# Fitting a minibinder to an RNA 2',3'-cyclic phosphodiesterase

A phenylalanine on a loop, close to a lysine and an arginine, marks this site on RNA 2',3'-cyclic phosphodiesterase from Actinomycetota. A 71-residue minibinder is modelled against it.

Target sequence: MRLFVAIDPPDDALDDLATATEKLTVTRTGTRVTARHLWHVTLAFIGEVPDDRLPVVAAAVDGAVVGASAPVLRIAGGGRFGRGKFTVLWAGIEGDLRPLREATGRQLRRARVPFDAKRFHPHLTIARPGDRLPREEIDRDVAALAGYEGPQWTVNAIRLVRSYLGPKPRYETLHAAQLG

Starting binder: MDRDEEEVKLSKSDLKYAMKEYRKYYKRSGNPAEAARALRLLKAAESSSSLSYSAFELLLEFFEEVFAIEF

Predicted structure:
Amino acid sequence: MRLFVAIDPPDDALDDLATATEKLTVTRTGTRVTARHLWHVTLAFIGEVPDDRLPVVAAAVDGAVVGASAPVLRIAGGGRFGRGKFTVLWAGIEGDLRPLREATGRQLRRARVPFDAKRFHPHLTIARPGDRLPREEIDRDVAALAGYEGPQWTVNAIRLVRSYLGPKPRYETLHAAQLG
Amino acid sequence: MDRDEEEVKLSKSDLKYAMKEYRKYYKRSGNPAEAARALRLLKAAESSSSLSYSAFELLLEFFEEVFAIEF
Repeated sequence: MRLFVAIDPPDDALDDLATATEKLTVTRTGTRVTARHLWHVTLAFIGEVPDDRLPVVAAAVDGAVVGASAPVLRIAGGGRFGRGKFTVLWAGIEGDLRPLREATGRQLRRARVPFDAKRFHPHLTIARPGDRLPREEIDRDVAALAGYEGPQWTVNAIRLVRSYLGPKPRYETLHAAQLG
Repeated sequence: MDRDEEEVKLSKSDLKYAMKEYRKYYKRSGNPAEAARALRLLKAAESSSSLSYSAFELLLEFFEEVFAIEF
């Protein structure tokens, strides 16, 4: 199964983001936008693991929140990754997720669960337009995202999520751990 | 929805860019299974000059993690 650990902004933060993004060209044209119910912030990308390892990964997620402070975040700023067909638009995350990211990484490593342990740039993916829109329109959307500032919110939980690959991508929450 | 039936054409320039980004990640990857999957997708695209949209989305998701690491 293909796994990641996610943070979910609360509904009022996502409402603010939805209002802020409704005027973007990617949103108005429906150009490979991420559906709101798929919006999340990836805390740790695990990838493919054997199905029988799920209890070990879930225990690592539980361990990650032990003694952890609940971060205060906001969705703010944004930009793009990649270029041409590989262009991805994102909204940024302000606040200090590094302690929670490091605690998560420590637990996954202790459990011998592979994950990408290098640099961490938290974000929320808005759209994957690639080159389906003119560069000028993408640049305008990037500028709009760069100026965005949303409300503050507290991280109350982290989720272990299964990603289902294929023509109808979906997420399934397999486990959740509460902070605080 | 027929996303798997949509083909994404990848030019030589697209493939050169993607391979350059893959090589940065490969040296730093803590996840060899995901790195191997991304390489198989790149080699398939090299052979046929295209990927199905669902295969291309897997490649994008992989590069999104790479880009976030490099950012």

Every structure and binding outcome here comes from prediction, with nothing measured. Each mutant is built on, and compared with, the best design so far, called the baseline. Substituted residues belong to the binder, and the partners named for them belong to the target.

## 1. I69S

I69, in the binder's tail, rests against D116 and R119 and makes a backbone hydrogen bond to R119. Does the I69S mutant hold onto the target as well as before?

Yes, and it is predicted to hold even better, so it becomes the baseline. Serine only grazes R119, while binder L58 gains contact with target R2, and binder F67 with target F86. A small polar side chain may suit these charged neighbors better and let the third helix settle.

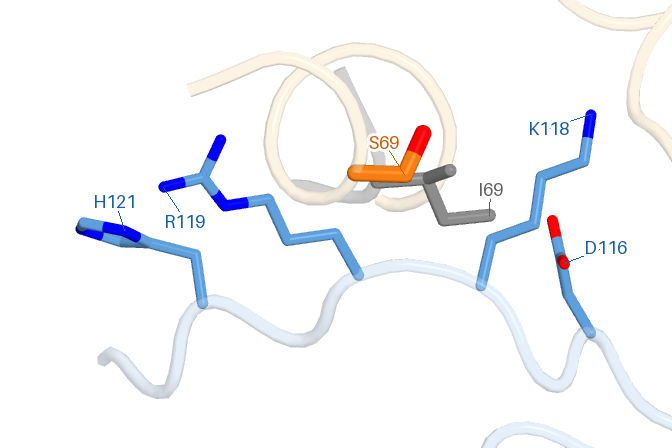
I69S near target D116, K118, R119 and H121, with the old side chain gray, the new one orange and target residues blue. Throughout, dashed lines are the polar contacts of just the one model drawn; the description keeps to bonds found in a majority of the models.

## 2. K9D, K27Y, F71H

Strand residue K9 makes a backbone hydrogen bond to K85, first-helix K27 has no stable partner, and terminal F71 lies against F81, W90 and H121. With K9D, K27Y and F71H, does the binder become less sticky?

Yes, far less sticky in the prediction. The binder shifts position, D9 and H71 scarcely reach K85 and H121, respectively, and Y27 finds no partner. Lost aromatic packing and the lost backbone bond are both plausible causes.

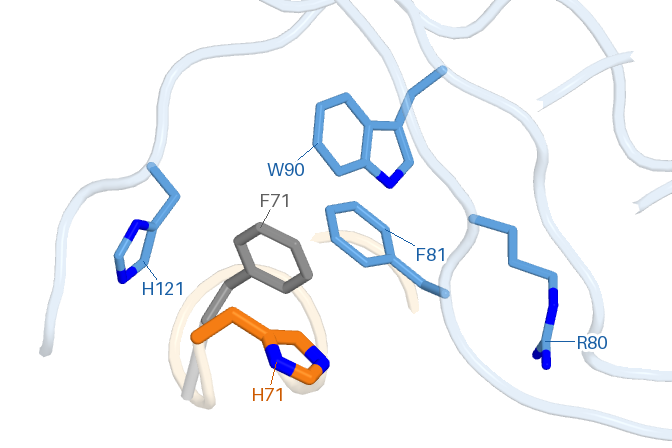
F71H near target R80, F81, W90 and H121.

## 3. V8E, E64N

Strand residue V8 touches K85. Third-helix E64 contacts V88, hydrogen-bonds to H123 and T125, and forms a salt bridge with R128. Do V8E and E64N leave binding intact?

Yes, predicted binding is essentially untouched, and the baseline stays. N64 keeps the T125 bond but loses the H123 bond and the salt bridge. E8 pairs with R32, K85 and R132, which may compensate.

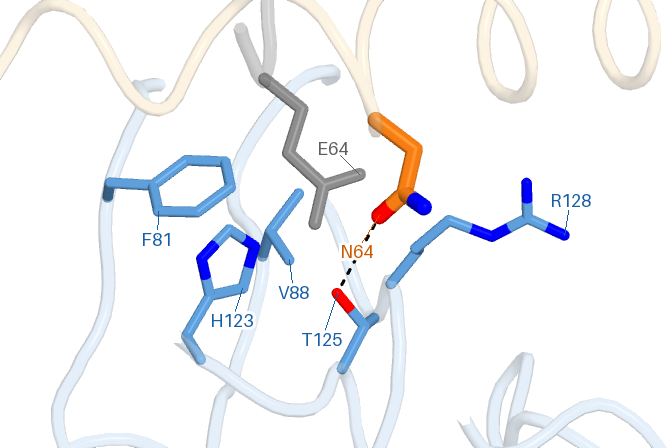
E64N among target F81, V88, H123, T125 and R128.

## 4. E6R, Y17F, F71Y

Loop residue E6 pairs with R132, first-helix Y17 lies against R83 and F86, and F71 meets F81, W90 and H121. Is the mutant with E6R, Y17F and F71Y predicted to bind more strongly?

Yes, it appears to, and all three substitutions are carried forward. R6 has no lasting contact, F17 adds G82, and Y71 keeps the same partners. Shedding a hydroxyl may seat ring 17 closer to the target loop, though no substitution is tested alone.

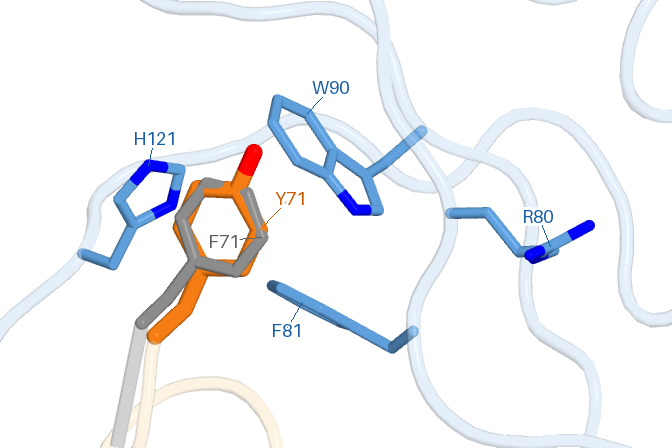
F71Y beside target R80, F81, W90 and H121.

## 5. F17Q, E65I, Y71F

F17 covers G82, R83 and F86, third-helix E65 touches F45 near acidic D116, and Y71 meets F81, W90 and H121. Do F17Q, E65I and Y71F strengthen or weaken the complex?

They are predicted to weaken it greatly. Q17 retains only R83, I65 contacts F45 and D116, and F71 misses W90. Since an earlier baseline tolerates F71, the loss of ring 17 from F86 is a likelier suspect, although E65I may contribute.

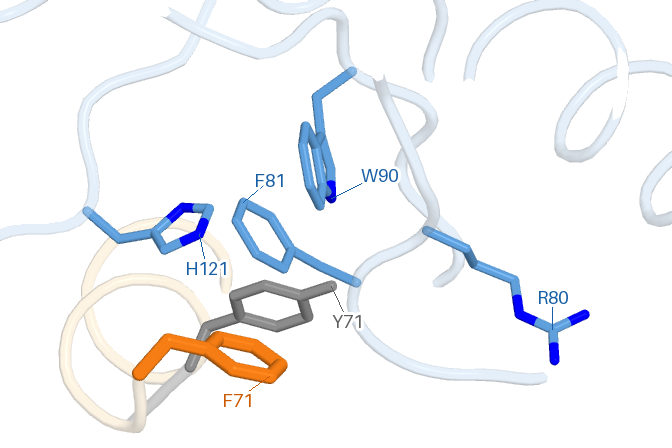
Y71F beside target R80, F81, W90 and H121.

## 6. S13K, Y25N, S54N

S13 and Y25, in the first helix, brush R83 and D116, respectively, while third-helix S54 skims G166 and P167. Would S13K, Y25N and S54N hurt how the binder sticks?

Yes, they are predicted to hurt. K13 and N25 have no regular partners, and N54 stays marginal. The harm may be indirect: binder E64 loses its bond to target H123, and binder F67 leaves target G82 and F86.

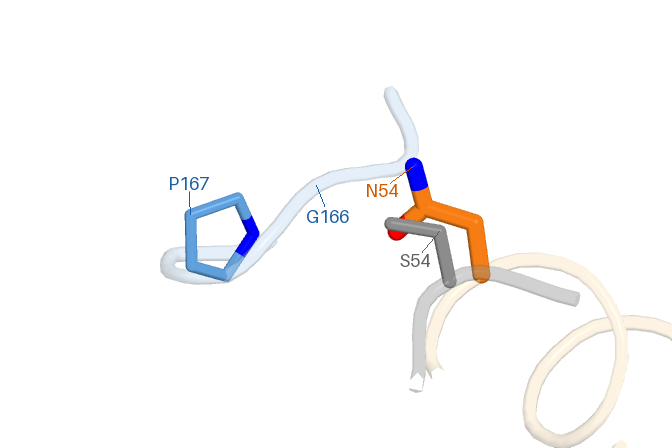
S54N beside target G166 and P167.

## 7. Y53F, L60V

In the third helix, Y53 hydrogen-bonds to R32, and L60 rests on F86 and R128. With Y53F and L60V, does the binder hold on as well as before?

No, its predicted hold is weaker. F53 lacks the bonding hydroxyl and hardly meets R32. V60 keeps both partners, but shorter, branched valine probably fills the space less well and is less suited to a helix.

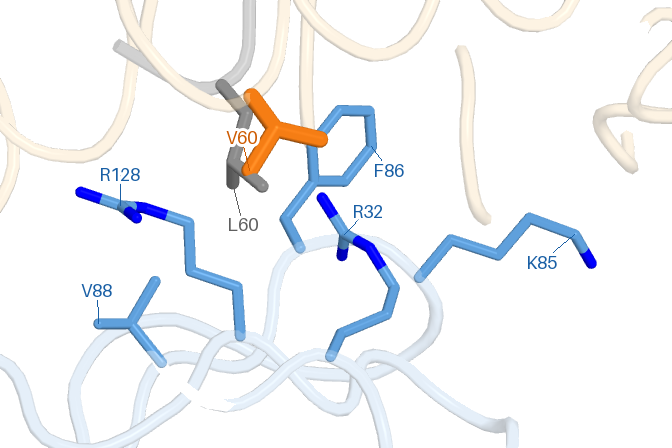
L60V near target R32, K85, F86, V88 and R128.

## 8. E5F, N31S, E65D

E5, near the binder's start, has no stable partner. Loop residue N31 bonds to the I46 backbone and touches P114, and E65 lies on F45. Do E5F, N31S and E65D make the binder less sticky?

Yes, less sticky according to the model. F5 remains unengaged, while S31 and D65 make only glancing contacts. Both shortened side chains probably fall short of the target surface around F45 and I46.

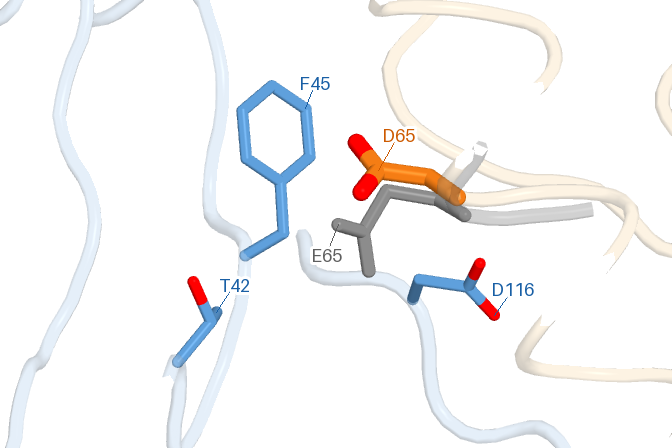
E65D near target T42, F45 and D116.

## 9. E61D, F67W

In the third helix, E61 pairs with R2 and touches F45, while F67 lies against F81, G82 and F86. Do E61D and F67W leave binding intact?

Yes, and they improve predicted binding, giving a new baseline. D61 bridges both R2 and R128, and binder E57 also gains target R128. W67 keeps F81 and G82 but not F86. Better charge pairing or the broader ring could explain the gain.

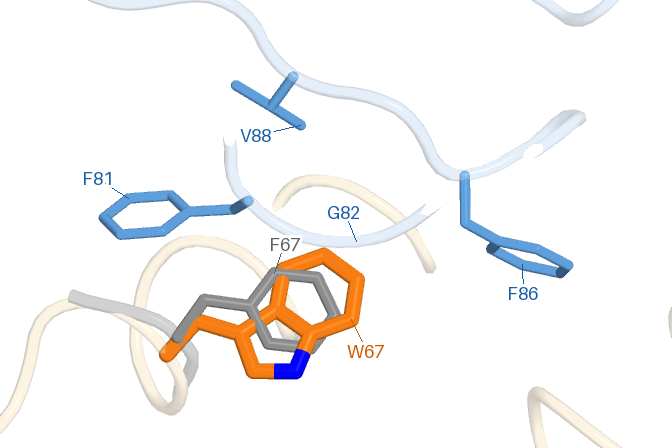
F67W beside target F81, G82, F86 and V88.

## 10. L10M, E34N, E70Q

Loop residue L10 touches F86. Second-helix E34 pairs with R2, contacts F45 and G47, and bonds to the E48 backbone. Tail residue E70 shares a backbone bond with R119. Is the mutant with L10M, E34N and E70Q predicted to bind more strongly?

No, it appears to bind more weakly. M10 still reaches F86, but N34 and Q70 keep only faint contacts. Shorter, neutral asparagine cannot replace the salt bridge, which may matter alongside the lost backbone bonds.

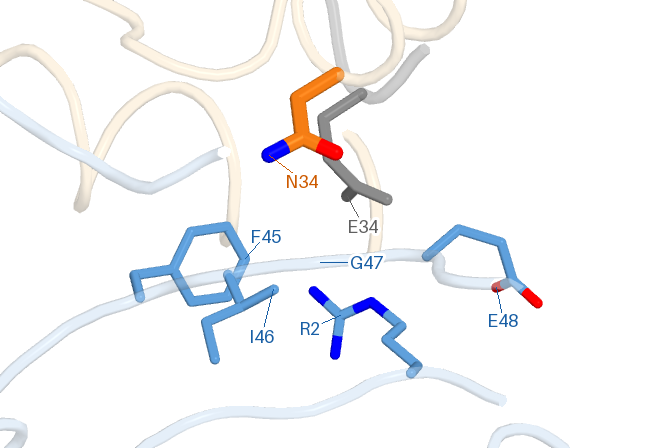
E34N near target R2, F45, I46, G47 and E48.

## 11. Y53E, E57W, E64V

Y53 bonds to R32, and third-helix E57 pairs with R32 and R128. E64 contacts F81 and V88 besides its polar links to H123, T125 and R128. Do Y53E, E57W and E64V strengthen or weaken the complex?

The prediction is that they weaken it. E53 leaves R32, W57 lies against R32, R128 and P167, and V64 keeps only F81 and V88. Nonpolar packing seems a poor replacement for so many polar links.

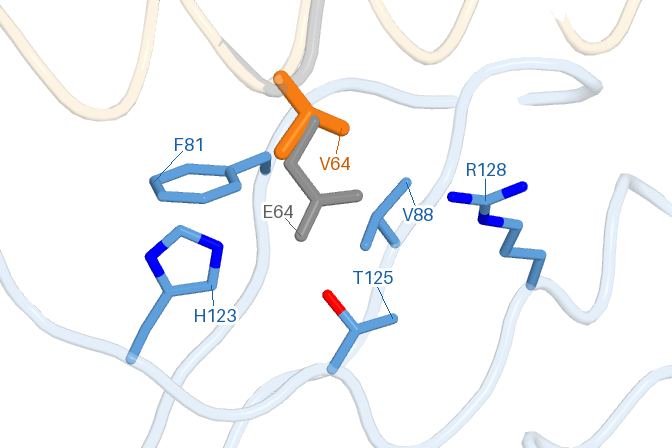
E64V among target F81, V88, H123, T125 and R128.

## 12. D4E, E57A

Loop residue D4 has no consistent partner, while E57 bridges R32 and R128. Would D4E and E57A hurt how the binder sticks?

No, the model suggests no real effect, and the baseline stands. E4 just brushes R132, and A57 hardly reaches R128. Both salt bridges appear dispensable, perhaps because binder D61 and E64 already pair with target R128.

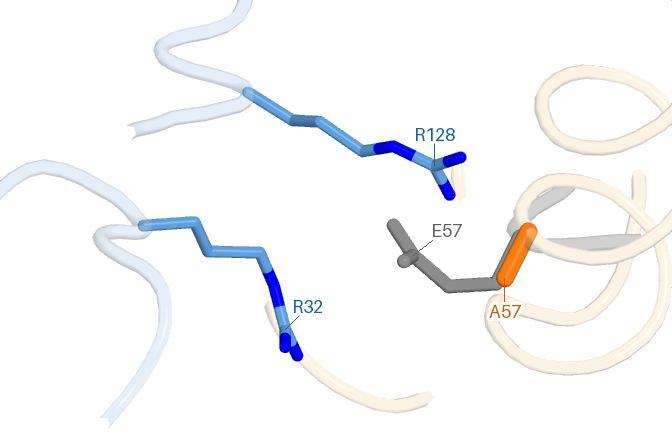
E57A near target R32 and R128.

## 13. L58F, L60F

Third-helix L58 touches L165, and L60 rests on F86 and R128. Does the mutant with L58F and L60F hold on as well as before?

No, it is expected to hold less well. F58 adds R2 and F60 adds T87 and V88, yet binder E34 loses target F45. The larger rings may crowd the interface, so extra contacts need not mean a better fit.

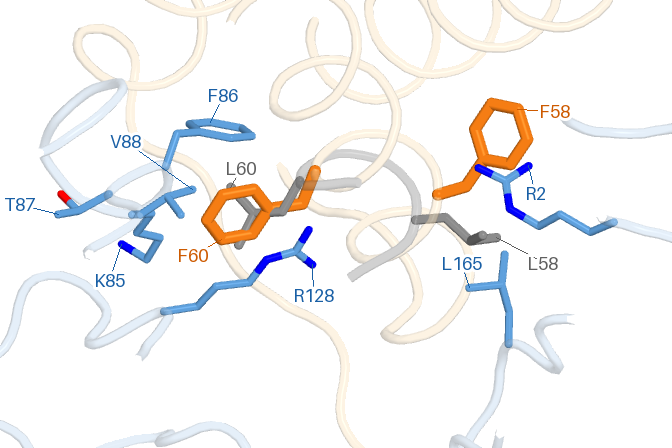
L58F and L60F near target R2, F86, T87, V88, R128 and L165.

## 14. F17W, E64R, Y71V

F17 covers G82, R83 and F86, and E64 links H123, T125 and R128. Y71 now only grazes K118. With F17W, E64R and Y71V, does the binder become less sticky?

Yes, the model makes it less sticky. W17 keeps the same partners, and V71 has no steady ones. R64 still bonds to H123, but loses T125 and puts positive charge beside R128, a likely source of repulsion.

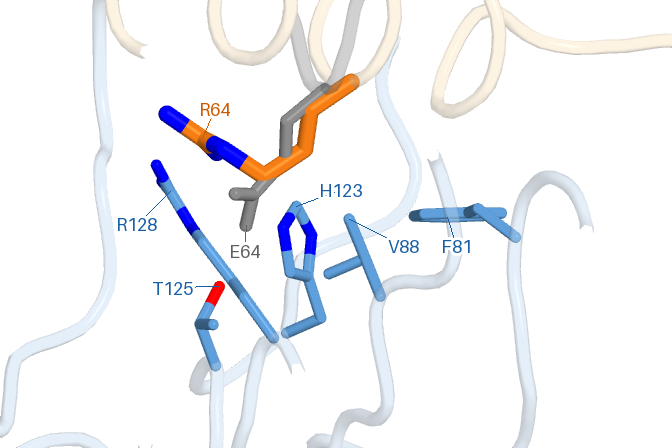
E64R among target F81, V88, H123, T125 and R128.

## 15. E64L, E65K, E70L

E64 bonds to H123 and T125 and pairs with R128, E65 touches F45, and E70 binds the R119 backbone. Do E64L, E65K and E70L leave binding intact?

No, they impair predicted binding. L64 keeps only F81 and V88, K65 still meets F45 but sits near positive R2, and L70 disengages. Removing three acids probably suits this arginine-rich surface poorly.

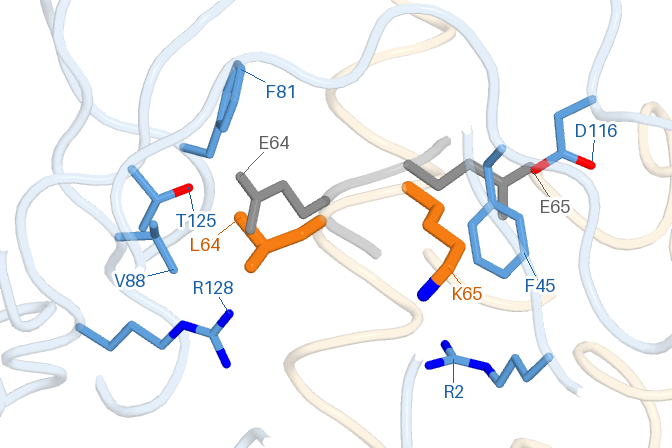
E64L and E65K near target R2, F45, F81, V88, D116, T125 and R128.

## What the target wants

The best design is mutant 9, carrying E6R, Y17F, E61D, F67W, I69S and F71Y. Its interface is confidently modelled, and its predicted binding is far better than the starting binder's.

Final binder: MDRDEREVKLSKSDLKFAMKEYRKYYKRSGNPAEAARALRLLKAAESSSSLSYSAFELLLDFFEEVWASEY

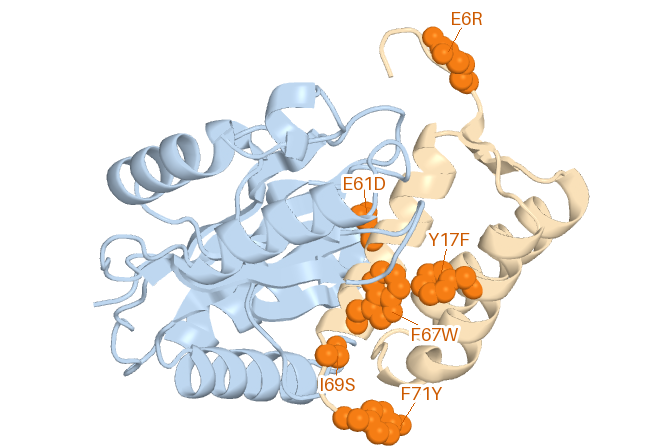
The final complex, with the target pale blue, the binder pale orange and side chains that differ from the start as orange spheres.

The predictions favor a nonpolar collar around target F86, formed by binder L10, F17, A18, F56, L59, L60 and F63, with binder W67 against target F81 and G82. Size seems to matter, since mutants with valine or phenylalanine at 60 both fare worse.

They also favor acids at binder positions 34, 61 and 64, facing target R2 and R128, whereas the acid at 57 appears optional. Position 64 seems to need a polar group that bonds to target T125, as both glutamate and asparagine do. Binder N31, Y53 and E65 look worth keeping for target I46, R32 and F45, respectively, and serine is preferred to isoleucine at 69.

The modelled results argue against positive charge at binder 64 or 65, nonpolar residues at 64, shorter side chains at 31, 34 or 65, and losing the ring at 17. Only I69S is tested alone, so the other preferences are inferred from combined substitutions.